# Editing a minibinder against the kinase CLK2

The target was a sequence from the dual specificity protein kinase CLK2, an enzyme that phosphorylates splicing factors.

Target sequence: MLRCPDIRLIDFGSATFDHEHHSKVVSTRHYRAPEVILELGWAQPCDVWSIGCILFELHLGYTLFQTHDNREHLAMMERVVGPLPTGMVHSTKTRYYPGGRLDWSDRSSAGRYVRDNCRPLRNYLSRSDDDNHRRLFDVIEAMLVHEPSERLTAARALRHPAFDRVRAAASGSA

The binder was a helical protein of 81 residues.

Starting design: FEAILAALNAAGGLSPDEARRVAEKRELARQAIEEMRHLRRWRRLLREFAGSGRLLERIDRWYERQRAELERIYLDAIDAV

Backbone model:
Amino acid sequence: MLRCPDIRLIDFGSATFDHEHHSKVVSTRHYRAPEVILELGWAQPCDVWSIGCILFELHLGYTLFQTHDNREHLAMMERVVGPLPTGMVHSTKTRYYPGGRLDWSDRSSAGRYVRDNCRPLRNYLSRSDDDNHRRLFDVIEAMLVHEPSERLTAARALRHPAFDRVRAAASGSA
Amino acid sequence: FEAILAALNAAGGLSPDEARRVAEKRELARQAIEEMRHLRRWRRLLREFAGSGRLLERIDRWYERQRAELERIYLDAIDAV
Repeated sequence: MLRCPDIRLIDFGSATFDHEHHSKVVSTRHYRAPEVILELGWAQPCDVWSIGCILFELHLGYTLFQTHDNREHLAMMERVVGPLPTGMVHSTKTRYYPGGRLDWSDRSSAGRYVRDNCRPLRNYLSRSDDDNHRRLFDVIEAMLVHEPSERLTAARALRHPAFDRVRAAASGSA
Repeated sequence: FEAILAALNAAGGLSPDEARRVAEKRELARQAIEEMRHLRRWRRLLREFAGSGRLLERIDRWYERQRAELERIYLDAIDAV
């Protein structure tokens, strides 16, 4: 229950909560990696997840994980990317996965919203025949991998074929 | 936010309630600084991926929208404390 600085405005009579809620107050929430939400410790791979979300938004025109709630965010992630790895689910000290399953109801209004408005990531691609679109989407898929150690690294992303034409054009033919 | 943080650090002679509010404002200001740092880093990485022209302009517009929204939200939250 110690998850956010929702204590502002006199906490509505609630107890004051600590810094484990810090950077989660604002817009960067949409780009937050699953290991950050689950408080599993994070490093540079969390930035790659964030970049993947932003590239999706820049390319497709809308926010992939448009939510303000961590349980809803995790539900969206499971819909879009697939189930979180059991290692992450069992390692978290947060209360989002009691008994190994997300504390989430598909039957609530929020649950129906997620089910109706979030699709598996590949389904967004089926609307495009453009090879450049497909290549960029391959990069996005590699960035949006739940397991941080399996996620595309920033160095490898810069060398991804999706960006080859841009780099070739910058080099020119000598 | 750095100016806000500096002013809050200089505060003294506070009641228990005032001290609690100052501490909350300080933490919000510190969080805002970290979020701005994240946005700048993400903008830099995105521009490296894009490499050229039209995508760079969209990245810069995205960055400015996020920066302005973050500033608004955090200033409002600090003022509400």

The site was largely helical, with a hydrophobic surface that included the target's Ile51, Ile54, Leu55, Leu58, Leu158 and Phe163, bordered by the polar Thr28, Tyr31 and Asp47. From the binder's second helix, Trp42, Leu46 and Phe49 lay on this surface, Glu35 hydrogen-bonded to Thr28, and Arg41 formed a salt bridge with Asp47. The third helix contributed Arg58, Trp62 and Ile73.

Every structure and effect on binding described here came from a computer model's assessment of the interface, not from measurement. Each candidate was made from, and compared with, the best design so far, called the working design.

## Candidate 1: L46F

L46F was computed to be unfavorable. The binder's Leu46 had rested against the target's Ile51, Ile54 and Leu55, and with phenylalanine there the binder could not be placed reliably. A rigid aromatic ring may have fitted poorly among these aliphatic side chains.

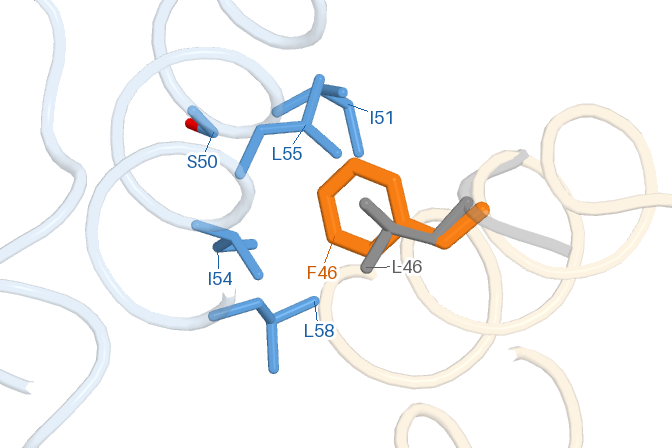
L46F overlaid on the earlier pose near target Ile51, Ile54 and Leu55, with the old side chain gray, the new one orange and target residues blue. These views use one predicted model apiece and draw its polar contacts as dashes; only those that persist from model to model count as bonds in the text.

## Candidate 2: L46I/F49Y

Together, L46I and F49Y were expected to hurt, and the binding geometry became uncertain. Isoleucine moved the branch point of binder residue 46 toward the backbone. Tyrosine added a hydroxyl where Phe49 had met the target's nonpolar Ile51, Met143, Ala157, Leu158 and Phe163. Either could have spoiled the fit.

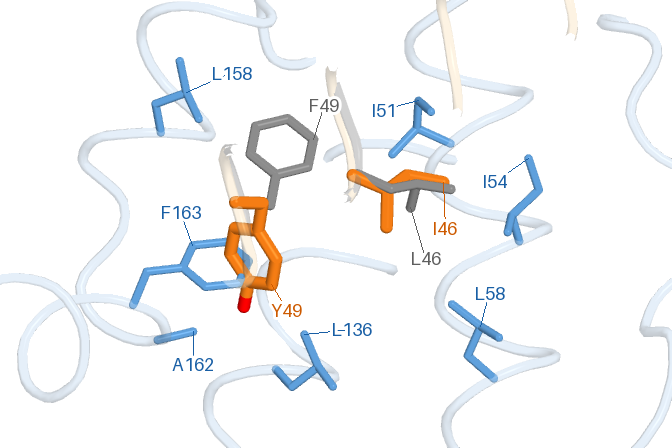
L46I/F49Y overlaid on the earlier pose near target Ile51, Ile54, Leu158 and Phe163.

## Candidate 3: E27D

E27D made essentially no computed difference. Neither acid at binder position 27 touched the target consistently, which may be why shortening it mattered little. The binder shifted, and its Ile73 left the target's Val26. The starting design was retained.

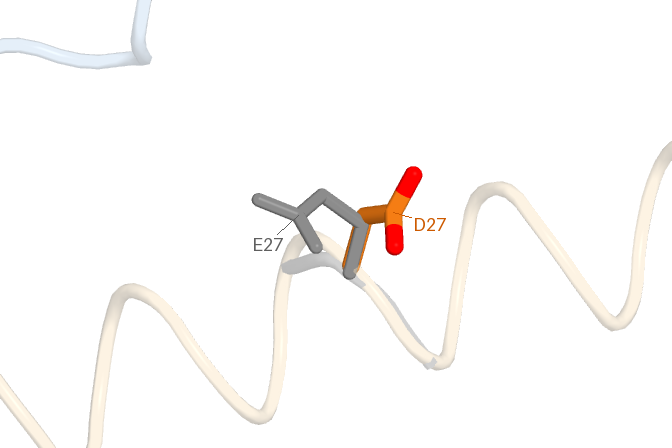
E27D with the old binder laid onto the new pose and no target residue close enough to draw.

## Candidate 4: L45E/W62M

The pair L45E/W62M was computed to be unfavorable and gave no dependable arrangement. The binder's Trp62 had hydrogen-bonded to the target's Tyr31 and lain against Tyr31, Ile54 and Leu58; methionine offered neither its broad ring nor its donor group. Glu45 also put a charge where leucine had grazed the target's Ile51. The two costs could not be separated.

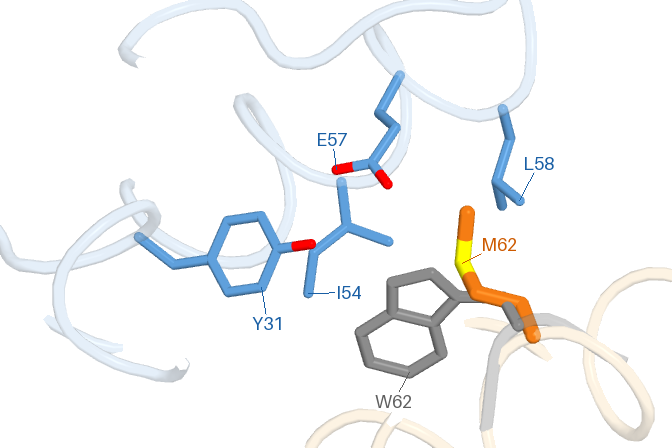
W62M overlaid on the earlier pose near target Tyr31, Ile54, Glu57 and Leu58.

## Candidate 5: L39I/F49L

L39I/F49L was expected to help greatly and became the working design. In a shifted pose, the binder's Ile39 brushed the target's Thr28, whereas Leu39 had made no lasting contact. Leu49 kept the target's Ala157, Leu158 and Phe163 but gave up Ile51 and Met143. These contacts did not explain so large a gain. The smaller side chain may have let the helix settle better, but neither edit was tested alone.

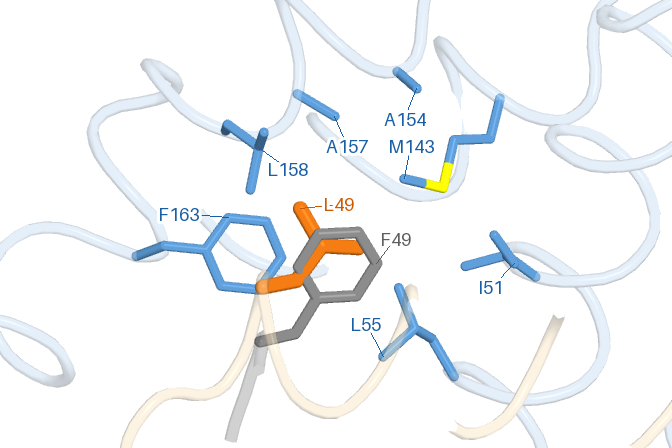
F49L beside target Ile51, Met143, Ala157, Leu158 and Phe163.

## Candidate 6: E35Y

The computed effect of E35Y was strongly unfavorable. The binder's Glu35 had hydrogen-bonded to the target's Thr28, and with tyrosine no credible complex emerged. A carboxylate readily accepts a bond from a threonine hydroxyl, and the bulky, neutral ring probably could not reproduce that geometry.

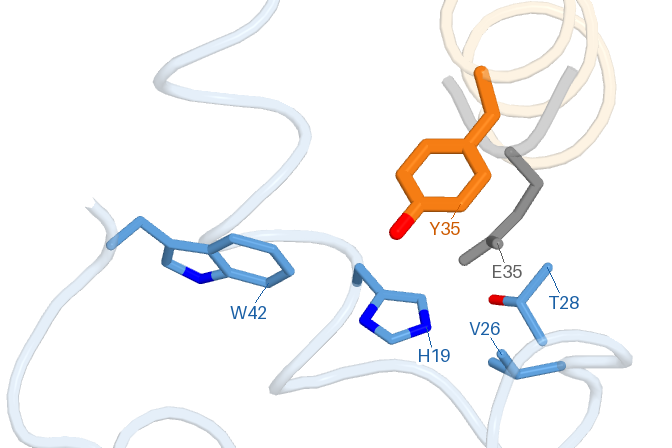
E35Y overlaid on the earlier pose near target His19, Val26 and Thr28.

## Candidate 7: L49R/R65Y

Combining L49R with R65Y was expected to hurt severely, and the binder's position became unreliable. Arg49 brought a charge to the spot where leucine had met the target's Ala157, Leu158 and Phe163, a plausible penalty because burying a charge costs hydration. However, Tyr65 also replaced a binder arginine that had lightly touched the target's Glu57, so the cause remained open.

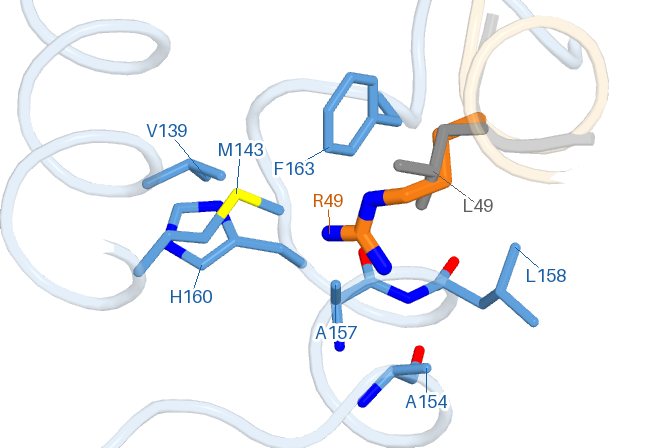
L49R overlaid on the earlier pose near target Ala157, Leu158 and Phe163.

## Candidate 8: E35H/I39H

E35H/I39H was computed to be highly unfavorable, with no trustworthy placement. Both binder positions had faced the target's Thr28, Glu35 through its hydrogen bond and Ile39 through a glancing contact. As with E35Y, a ring replaced the carboxylate, though here His39 may have contributed too.

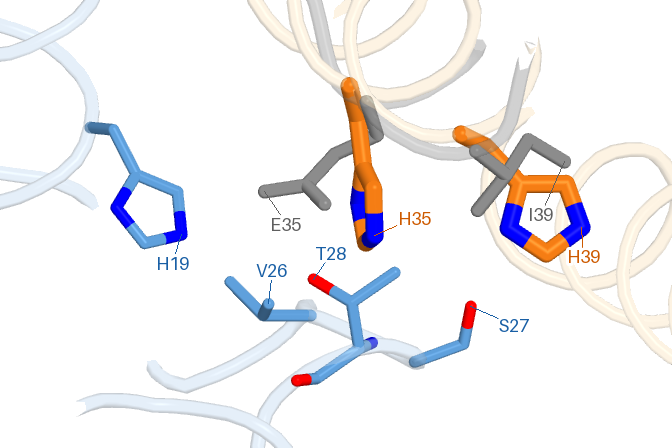
E35H/I39H overlaid on the earlier pose near target Val26, Ser27 and Thr28.

## Candidate 9: R30K/Q31T

The computed effect of R30K/Q31T was roughly neutral, and the pair was not kept. The binder shifted, but neither position engaged the target steadily before or after. Exchanging one basic and one polar side chain for similar ones apparently cost little there.

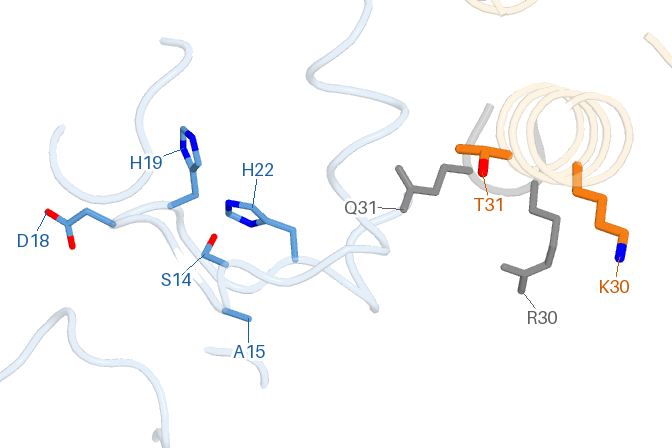
R30K/Q31T near target Asp18, His19 and His22.

## Candidate 10: Q31E

Q31E was computed to be favorable and was carried forward. Like the glutamine before it, the binder's Glu31 had no persistent partner in this model. The pose shifted, however, and the third helix gained contacts: Glu69 hydrogen-bonded to the target's Ser27, including its backbone, and Leu70 settled against the target's Val26. The benefit may thus have been indirect, with the new charge favoring a better seating of the binder.

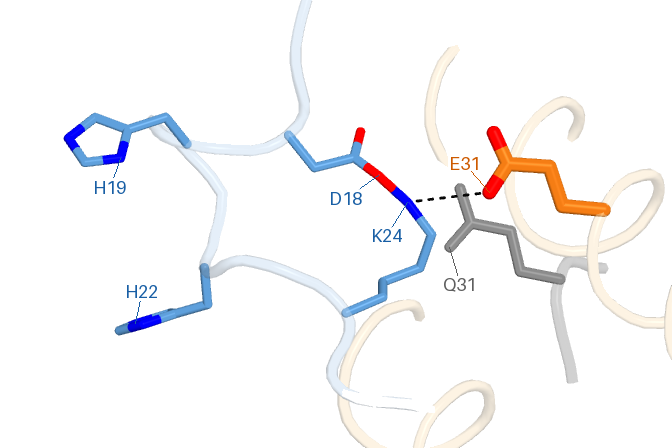
Q31E near target Asp18, His19, His22 and Lys24.

## Candidate 11: H38K

H38K was expected neither to help nor to hurt appreciably, and was set aside. Neither histidine nor lysine at binder position 38 held a steady contact. The pose moved, and the binder's Arg41 lost its close packing with the target's Asp47 at no evident cost.

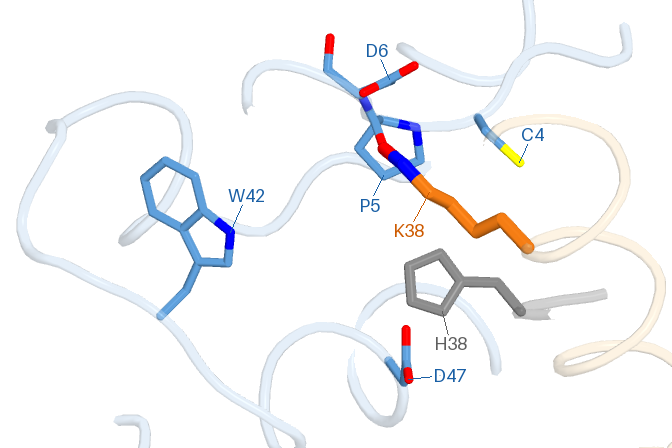
H38K near target Asp6 and Asp47.

## Candidate 12: R58N/L70I

With R58N/L70I, predicted binding stayed about level, so the working design stood. The binder's Arg58 had hydrogen-bonded to the backbone of the target's Leu58, which the shorter asparagine only skimmed. Ile70 traded leucine's contact with the target's Val26 for a faint one with Thr28. As the binder shifted, its Leu55 left the target's Leu58 and its Ile73 reached the target's Lys24, perhaps offsetting the losses.

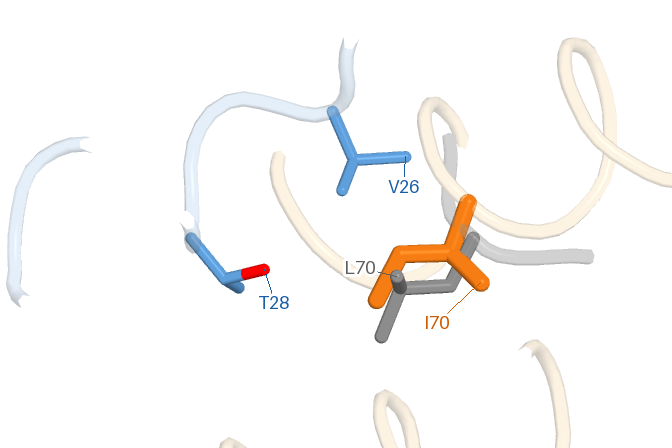
L70I beside target Val26 and Thr28.

## Candidate 13: L46M/E48V

L46M/E48V was expected to hurt substantially. The binder adopted a different pose, although its Met46 still met the target's Ile51, Ile54 and Leu55, and Val48 lost only glutamate's slight contact with the target's Leu158. These local changes hardly explained the drop. Keeping the same neighbors did not guarantee the same overall fit.

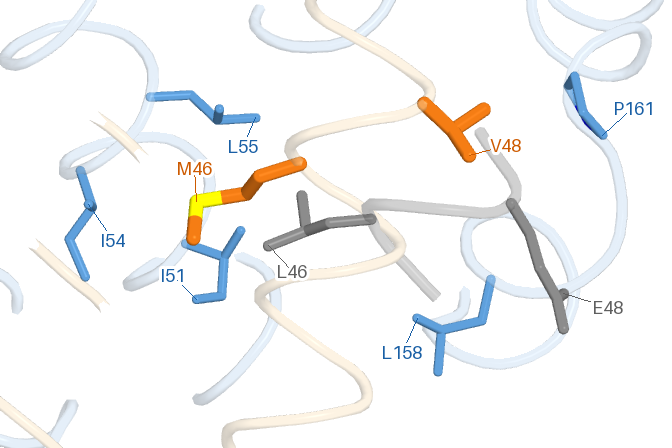
L46M/E48V beside target Ile51, Ile54, Leu55 and Leu158.

## Candidate 14: L46F

On the current working design, L46F was computed to be very unfavorable. Once more, replacing the leucine that lay against the target's Ile51, Ile54 and Leu55 left the complex poorly defined. Since every replacement at binder position 46 had appeared in a worse candidate, leucine's particular shape seemed to matter beyond its hydrophobicity.

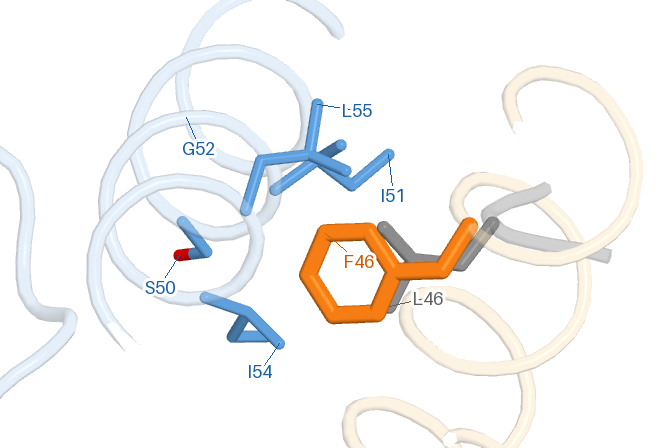
L46F overlaid on the earlier pose near target Ser50, Ile51, Ile54 and Leu55.

## Candidate 15: E31Q/Q66L

The edits E31Q/Q66L were expected to hurt badly. Binder residue 31 had no stable contact in either form. The binder's Gln66 had lightly touched the target's polar Ser27, Thr28 and Tyr31, whereas Leu66 lay against Asp47 in a different pose. Undoing the favorable Q31E probably cost something, and leucine may also have been ill suited to those hydroxyl-bearing neighbors.

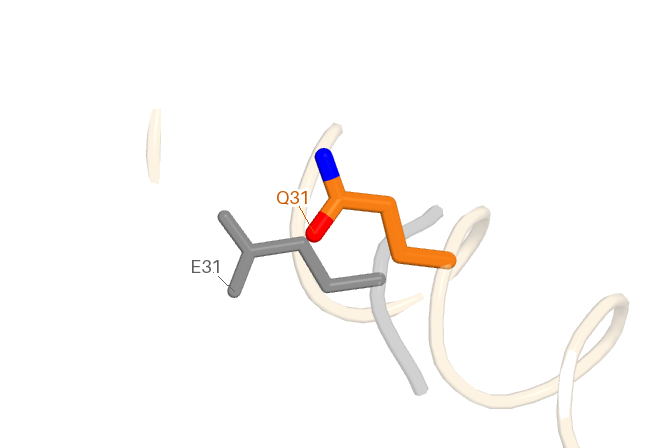
E31Q with the old binder laid onto the new pose and no target residue close enough to draw.

## Candidate 16: H38K/L45F

H38K/L45F was computed to be favorable, and both edits entered the working design. The binder's Leu45 had reached only the target's Ile51, while the larger Phe45 also covered Ala154, Ala157 and Leu158. The binder's Glu48 gained packing with Leu158, Lys38 grazed the target's Thr28, and Arg41 again lost packing with Asp47. Because H38K alone had been neutral on the same design, the gain probably came from the ring, for which the small alanines may have left room.

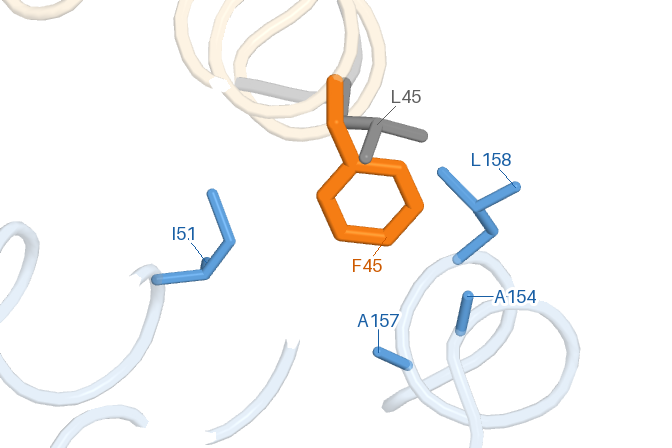
L45F beside target Ile51, Ala154, Ala157 and Leu158.

## Candidate 17: L28S/E48V

Little computed change followed L28S/E48V, and neither edit was adopted. The binder's Val48 met the target's Leu158 as glutamate had, while binder residue 28 exchanged a marginal contact with the target's Asp18 for one with Lys24. In the shifted pose, the binder's Ile59 gained the target's Leu58, but its Glu69 lost a hydrogen bond to Ser27, Ile73 left Val26 and Ala77 left His22. Tolerance of Val48 here hinted that Met46 had been the problem in candidate 13, though the backgrounds differed.

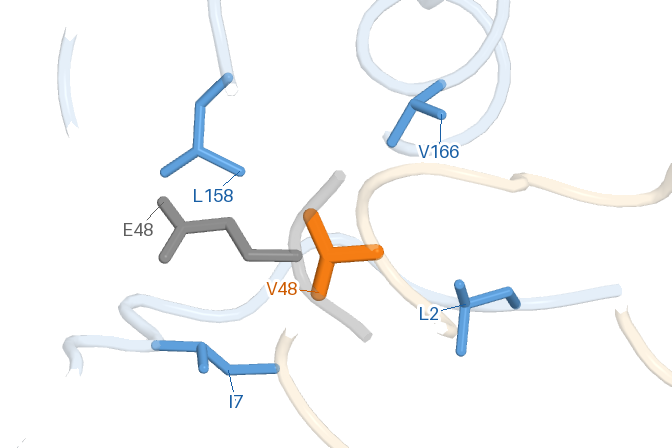
E48V near target Leu158 and Val166.

## Candidate 18: E69D/I73K

E69D/I73K left the prediction much as it was and was not kept. The shorter Asp69 of the binder only brushed the target's Ser27, losing glutamate's hydrogen bonds, and Lys73 lay against the target's Val25 where isoleucine had met Val26. This edge of the interface appeared forgiving, which cautioned against crediting the earlier Q31E gain to the Glu69 bonds alone.

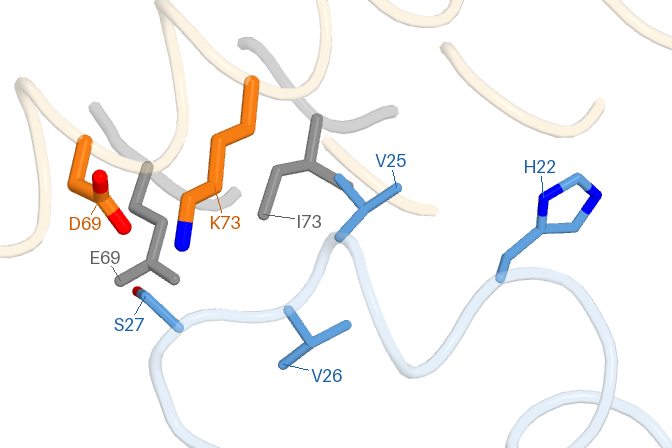
E69D/I73K beside target Val25, Val26 and Ser27.

## The resulting design

The best design was candidate 16, carrying Q31E/H38K/L39I/L45F/F49L. Its predicted binding was far better than that of the starting design, and its interface was modelled with confidence. In this complex, the binder's Glu31 hydrogen-bonded to the target's Ser23, and its Gln66 to the target's Ser27.

Final design: FEAILAALNAAGGLSPDEARRVAEKRELAREAIEEMRKIRRWRRFLRELAGSGRLLERIDRWYERQRAELERIYLDAIDAV

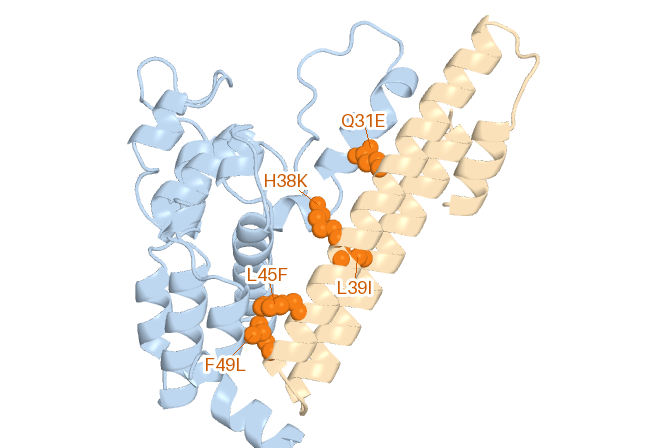
The whole final complex, with the target pale blue, the binder pale orange and side chains that differ from the start as orange spheres.

## What the predictions favored against CLK2

The predictions favored a closely fitted hydrophobic core. On the binder, this meant leucine at 46 against the target's Ile51, Ile54 and Leu55, phenylalanine at 45 across Ile51, Ala154, Ala157 and Leu158, and leucine at 49 against Ala157, Leu158 and Phe163, best paired with Ile39. The binder's Trp42 and Trp62 combined broad nonpolar contact with hydrogen bonds to the target's Asp47 and Tyr31, respectively. Trp42 was never varied, nor was Arg41, which formed the salt bridge with Asp47.

Around the core, the models preferred glutamate at binder position 35 for the target's Thr28, glutamate at 31 near the target's Ser23, and possibly a polar side chain at 66. Binder positions 27, 30, 38, 58, 69, 70 and 73 tolerated the substitutions tried.

The clearest things to avoid were aromatic rings at binder positions 35 and 46. On the weaker evidence of paired edits, the predictions also disfavored other replacements of Leu46, charges at 45 or 49, tyrosine at 49 and loss of Trp62.